Biochemist: How does an antibody grip a site that mixes acidic loops, arginines and nonpolar strand patches? The target is a SpoVT-AbrB domain-containing protein from Actinomycetes.

Target: MSDRQDDGIVRHGDWIGIGNEFTGVRLRKVFTPQGERLEIEVPKRGYRILLDAMQLEIVAAQDPERFSELFAVQFGSDEEDGN

Starting Fv: VH: QVQLQQSGAELVKPGASVKLSCKASGYNFTNNDYYWVKQRPGQGLEWIGEIFPGFSWINFNEKFKSKATLTVDKSSSTAYMQLSSLTSEDSAVYYCTRDDDPEYWGQGTLVTVSA VL: DIQMTQSPASLSVSVGETVTITCRASENIYNRLAWYQQKQGKSPQLLVYAASYLADGVPSRFSGSGSGTQYSLKINSLQSEDFGSYYCQHEDSTTLTFGGGTKLEIK

Modelled complex:
């Protein structure tokens, strides 16, 4: 079950959606016995992650160009559409 | 005050289609998942599928993927489920409910399929 | 997909008795389990969420427990308004599964 994790969510807030003409991402605050997390999900691609406050601090510290580099590594070239 | 108001009972013939509605009030419609659940007389609860109105993302119970179509109208805060090619096995009460906090259930819509 | 096996299917008991209903998952569901009560002719109502947390307004005679693959709903000192059907429910990111239900009847 690749979409299941031991996340321990007890309660959650409402979703916030961020999208454009190409994609949509939704996120919400969740509560676990170990503390608060941010749940981020792209169900269309099967992506899901929970981030704690320390991990979010790391995200906030990144230069935006790092995400462009990660995108290229993760998904390859955008002009490569497989036919 | 959160409420889910469902459309009224339906009496339909085999082979027809029916469109059920679920109007949400008292909170932000686009920020929650909405589930549809089937219950045949004297039987248990069966999940049909869900929709996230914010992006119209849909997940189905595979059993219902060819039977049900889920849509939303954001302007009226209403979720819809259309059931097609009705048979007697589709005779049931259909509930809508809000996703991971299902304390908000609609009152149910009775669908009766009769020749 | 995860299978939820609920037992017993029905139970005939008297007011004042203590009842335990069980729900077994085919794999670990990480306490993502809810319990619902459905009285005849009514919508289901949430009793317990996250395996053991009581929903608002639910009497303290109800309690949920369990972990991993095995979960239970306990009703202490059964009251006349507690008769009806009970369902466990599990949800993951793509599916939602109900147990088969337990009909609780007056003996």

Structural biologist: It has to match charges locally while covering nonpolar surface. All structures and outcomes here are computed, not measured. Numbering runs sequentially along each chain, and residues without VH or VL belong to the target. Each round modifies the reference, the best design so far.

Biochemist: What do VH N32R, VH F52P and VL R32L do?

Structural biologist: They make a far poorer predicted binder, with no reliable pose. In the reference, VH Phe52 rests against Trp15 and Arg26, and VL Arg32 pairs with Asp7. Removing that ring or charge could be costly, but blame cannot be apportioned.

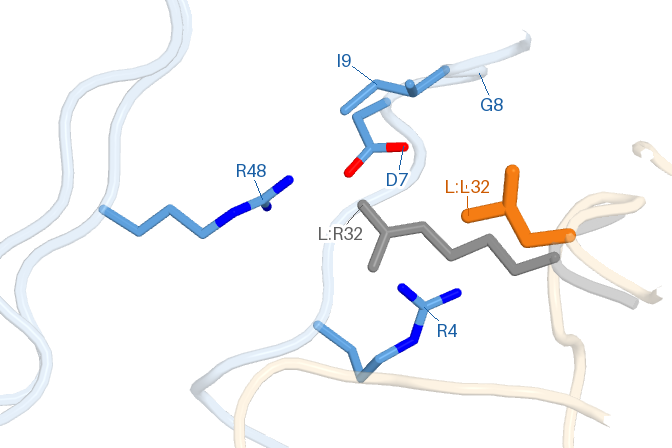
VL R32L overlaid on the reference pose near Asp7 and Arg48, with the old side chain gray, the new orange and target residues blue. Throughout, dashed lines are the polar contacts of just the one model drawn; the text counts only contacts that most of the models share.

Biochemist: And VH D33S, F52W and D100I?

Structural biologist: The predicted effect is strongly negative, again without a dependable pose. Serine cannot reproduce the salt bridge from VH Asp33 to Arg26, and tryptophan may crowd the neighboring space. VH Asp100 only grazed His12.

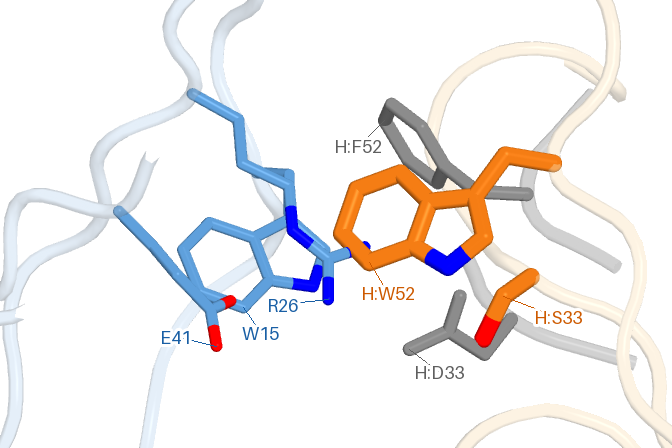
VH F52W and D33S overlaid on the reference pose beside Trp15, Arg26 and Glu41.

Biochemist: What about VH D101T with VL R32K?

Structural biologist: This pair is predicted to be helpful and becomes the reference. VL Lys32 keeps the Asp7 salt bridge, hydrogen-bonds to the Ile9 backbone and avoids the arginine's close approach to like-charged Arg48. VH Thr101 loses a faint His12 contact. Either substitution could be responsible.

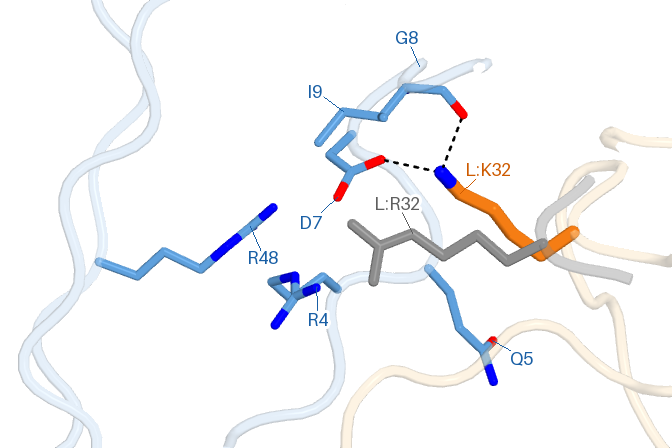
VL R32K near Asp7, Ile9 and Arg48.

Biochemist: Next, VH N32H and T101E?

Structural biologist: Together they are predicted to be harmless, with no gain, so the reference stays. VH His32, in CDR-H1, lies against Asp14 and hydrogen-bonds to it, where asparagine hardly reached. However, VH Arg98 loses its salt bridge to Asp14, perhaps an even trade. VH Glu101 finds no partner.

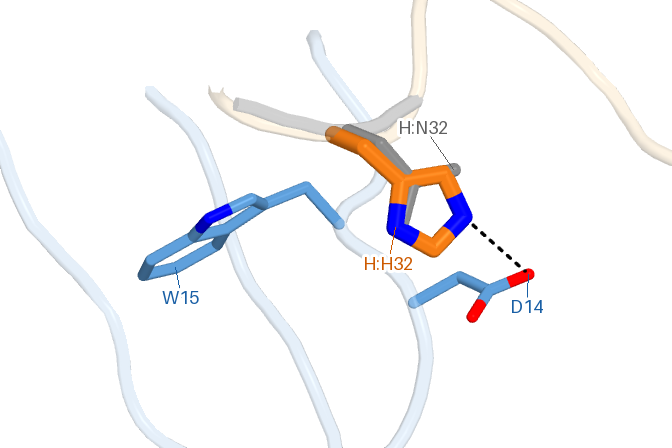
VH N32H beside Asp14 and Trp15.

Biochemist: How do VL Y49F and D92L fare?

Structural biologist: The predicted effect is neutral, and neither is kept. Framework VL Phe49 still covers Val10 and adds Arg11, suggesting the hydroxyl is dispensable. VL Leu92 merely brushes Arg4, while VH hold on Asp14 and the Trp15 backbone loosens.

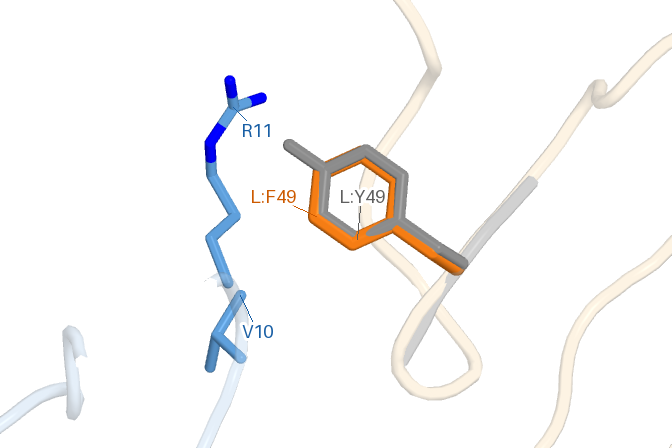
VL Y49F beside Val10 and Arg11.

Biochemist: Suppose we combine VH N32R with VL A50G and T94S?

Structural biologist: That design is less likely to bind, by the model. VH Arg32 gains a salt bridge to Asp14, but VH Arg98 loses its own, and a VH Asn31 bond to Trp15 disappears. VL Gly50 lacks the methyl that touched Val10, a plausible cost. VL position 94 stays uninvolved.

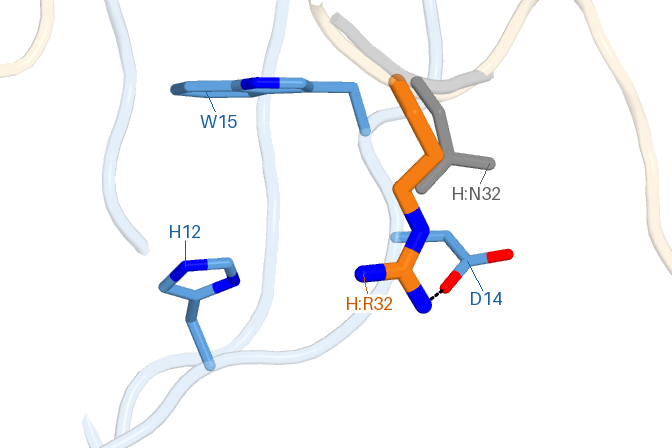
VH N32R near His12, Asp14 and Trp15.

Biochemist: And VH N32S and F52V with VL I29L?

Structural biologist: The set is predicted to be harmful. VH Val52 leaves Trp15 and scarcely reaches Arg26, while VH Phe55 slips off Gly17 and Ile18, so the ring at 52 may support its CDR-H2 neighbor. VH Ser32 loses a marginal Asp14 contact, and VL Leu29 changes little.

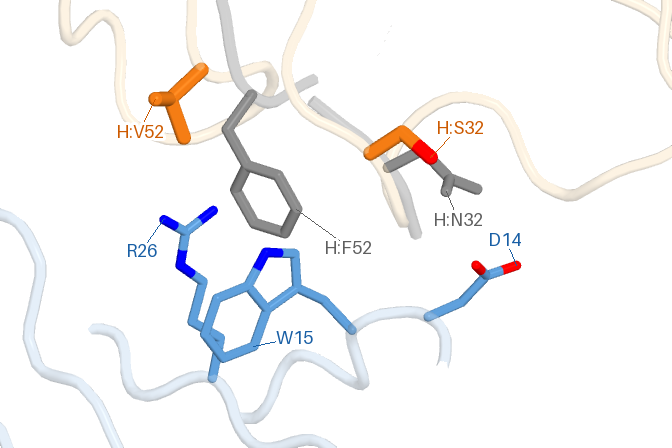
VH F52V and N32S near Asp14, Trp15 and Arg26.

Biochemist: What happens when VH N32H accompanies VH S56G?

Structural biologist: We get a better predicted binder and a new reference. VH His32 again takes over Asp14 from VH Arg98. Neither serine nor glycine at VH 56 holds the target, though glycine may ease the CDR-H2 turn. Since histidine brought no gain alongside T101E, contacts alone don't explain this.

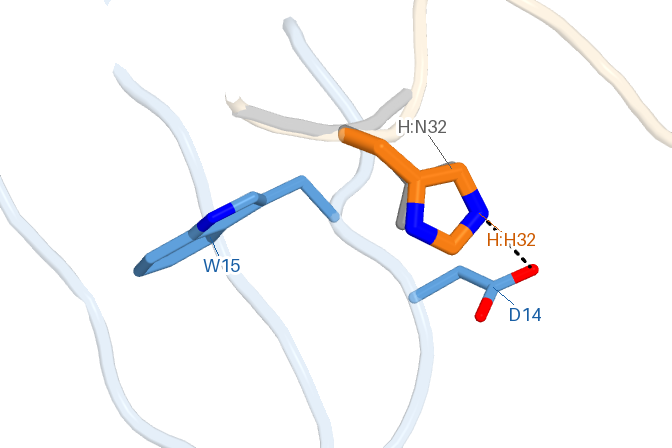
VH N32H with target Asp14 and Trp15.

Biochemist: Now VH H32A, F52V and F55T?

Structural biologist: By the model, binding is far less likely. VH Phe55 lay across Gly17, Ile18, Gly19, Gly24 and Val25, where glycines let a flat ring approach the backbone. Threonine abandons that patch, VH Val52 leaves Trp15, and VH Ala32 releases Asp14. VH Trp57 also loses Gly24 and Arg26, suggesting the aromatics work together.

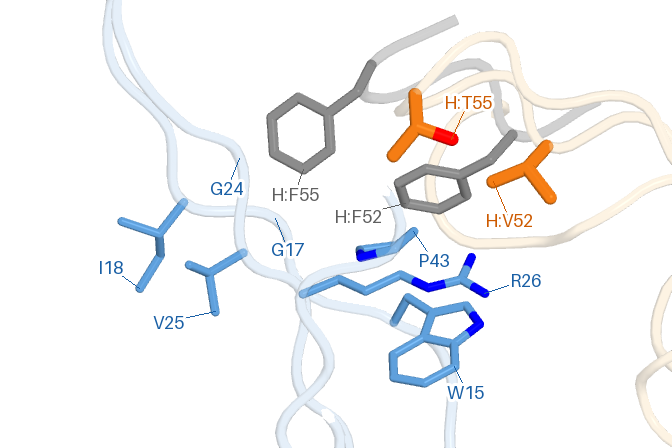
VH F55T and F52V near Trp15, Gly17, Ile18, Gly24, Val25 and Arg26.

Biochemist: What of VH D33N and D99S?

Structural biologist: Their predicted effect is negative. VH Asp33 both hydrogen-bonded to Trp15 and formed a salt bridge with Arg26, whereas asparagine keeps only a hydrogen bond to Arg26. Bonds to Asp14 and His12 also vanish. The lost charge pair is a likely cause, though VH position 99, without direct contact, could act indirectly.

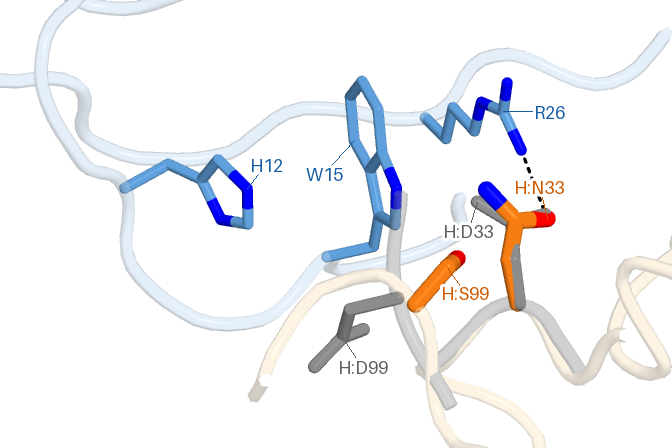
VH D33N and D99S near His12, Trp15 and Arg26.

Biochemist: And VH P102L with VL Y49L and E91K?

Structural biologist: These are predicted to be helpful, and all enter the reference. VL Leu49 covers Val10 as tyrosine did, and the other two make no lasting contact. Yet in CDR-H3, VH Asp100 switches from His12 to a salt bridge with Arg28, and VH Thr101 hydrogen-bonds to His12. Loop repositioning may explain the gain, despite VL Tyr30 leaving Gln5 and Asp6.

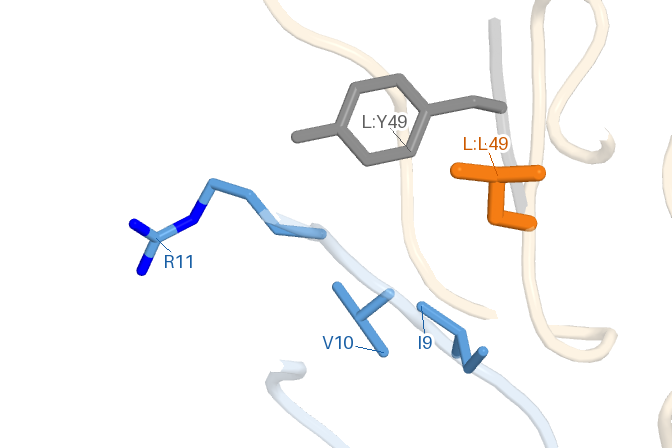
VL Y49L beside Ile9, Val10 and Arg11.

Biochemist: Do VH N31H and VL S93T matter?

Structural biologist: The model finds them harmless but unhelpful, so the reference stands. VH His31 retains the backbone-to-backbone bond with Trp15, which needs no particular side chain. VL Thr93 trades a backbone bond with Asp3 for contact with Arg48.

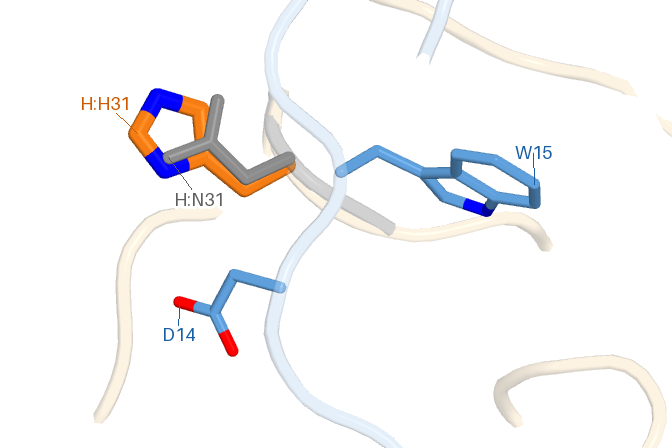
VH N31H beside Asp14 and Trp15.

Biochemist: What if VL S93T comes with VL T95S?

Structural biologist: The design is about as likely to bind, by the model, and is set aside. VL Thr93 makes the same trade, and VL position 95 stays clear of the target, so this part of CDR-L3 seems tolerant of conservative changes.

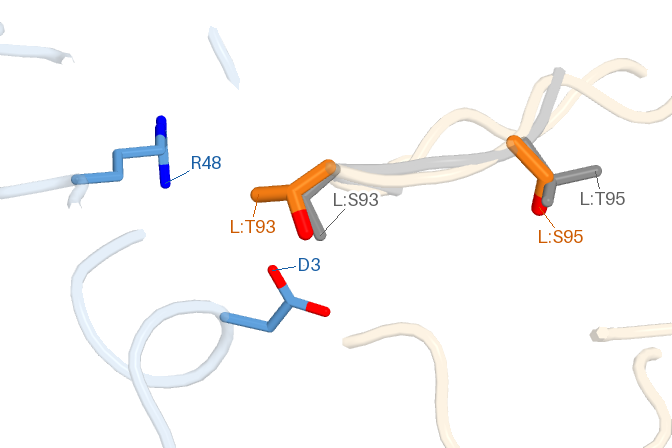
VL S93T and T95S near Asp3 and Arg48.

Biochemist: How about VL Y30F and Y53R?

Structural biologist: That is a much poorer predicted binder. VL Phe30 still touches Arg4 but loses tyrosine's hydrogen bond. VL Arg53 keeps Val10 but leaves Pro33, a natural partner for an aromatic ring. VL Lys32 also loses its salt bridge, by now with Asp6. Either tyrosine could be the important one.

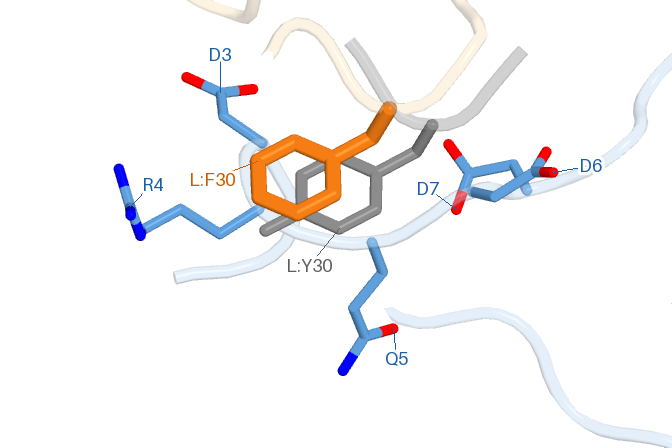
VL Y30F near Arg4, Gln5 and Asp6.

Biochemist: And VH H32F with VL S93N?

Structural biologist: They are predicted to be harmful. VH Phe32 contacts His12 and Asp14 but cannot hydrogen-bond to the carboxylate, and VH Thr101 loses His12, possibly displaced by the ring. VL Asn93 gives up the Asp3 bond, although threonine did so without evident cost.

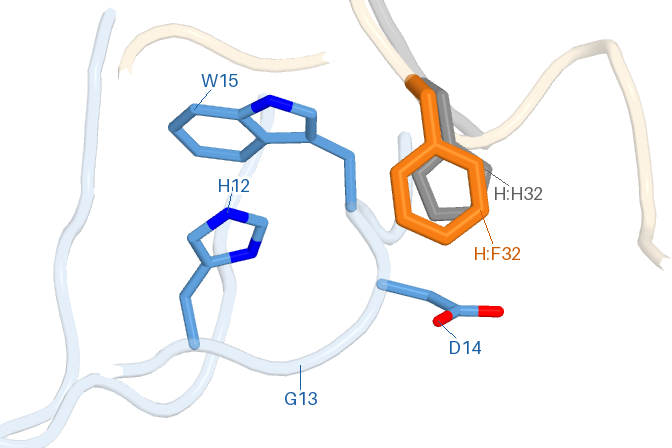
VH H32F near His12, Asp14 and Trp15.

Biochemist: Which design comes out best?

Structural biologist: The round eleven reference, carrying VH N32H, S56G, D101T and P102L with VL R32K, Y49L and E91K. It is a far better predicted binder than the start, with a moderately confident interface.

Final Fv: VH: QVQLQQSGAELVKPGASVKLSCKASGYNFTNHDYYWVKQRPGQGLEWIGEIFPGFGWINFNEKFKSKATLTVDKSSSTAYMQLSSLTSEDSAVYYCTRDDTLEYWGQGTLVTVSA VL: DIQMTQSPASLSVSVGETVTITCRASENIYNKLAWYQQKQGKSPQLLVLAASYLADGVPSRFSGSGSGTQYSLKINSLQSEDFGSYYCQHKDSTTLTFGGGTKLEIK

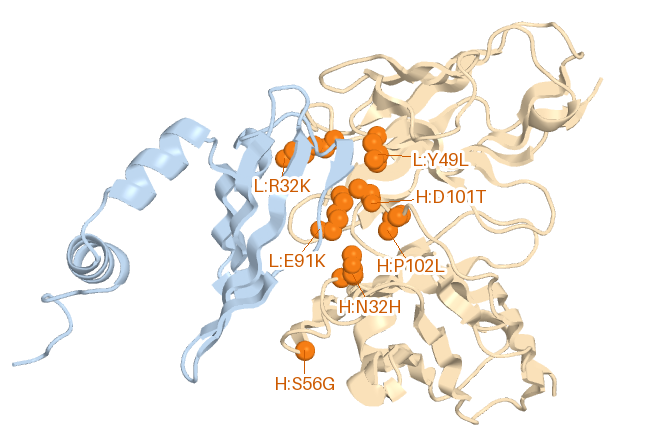
The final complex, with the target pale blue, the binder pale orange and substituted side chains as orange spheres.

Biochemist: So what does this target want?

Structural biologist: With the caution that substitutions always came in groups, the predictions favor aromatics across the strands: VH Phe52 against Trp15 and Arg26, VH Phe55 on the glycine-rich patch, and VH Trp57 by Pro43. They favor carboxylates at VH 33 and 100 for Arg26 and Arg28, hydrogen-bonding VH His32 and Thr101 for Asp14 and His12, and VL Lys32 for the acidic loop. VL Tyr30 suits Arg4, while VL Leu49 and Tyr53 give Val10 nonpolar cover. They disfavor shrinking the CDR-H2 rings, neutralizing VH Asp33, replacing both those VL tyrosines, or putting a purely nonpolar side chain at position 32 of either chain.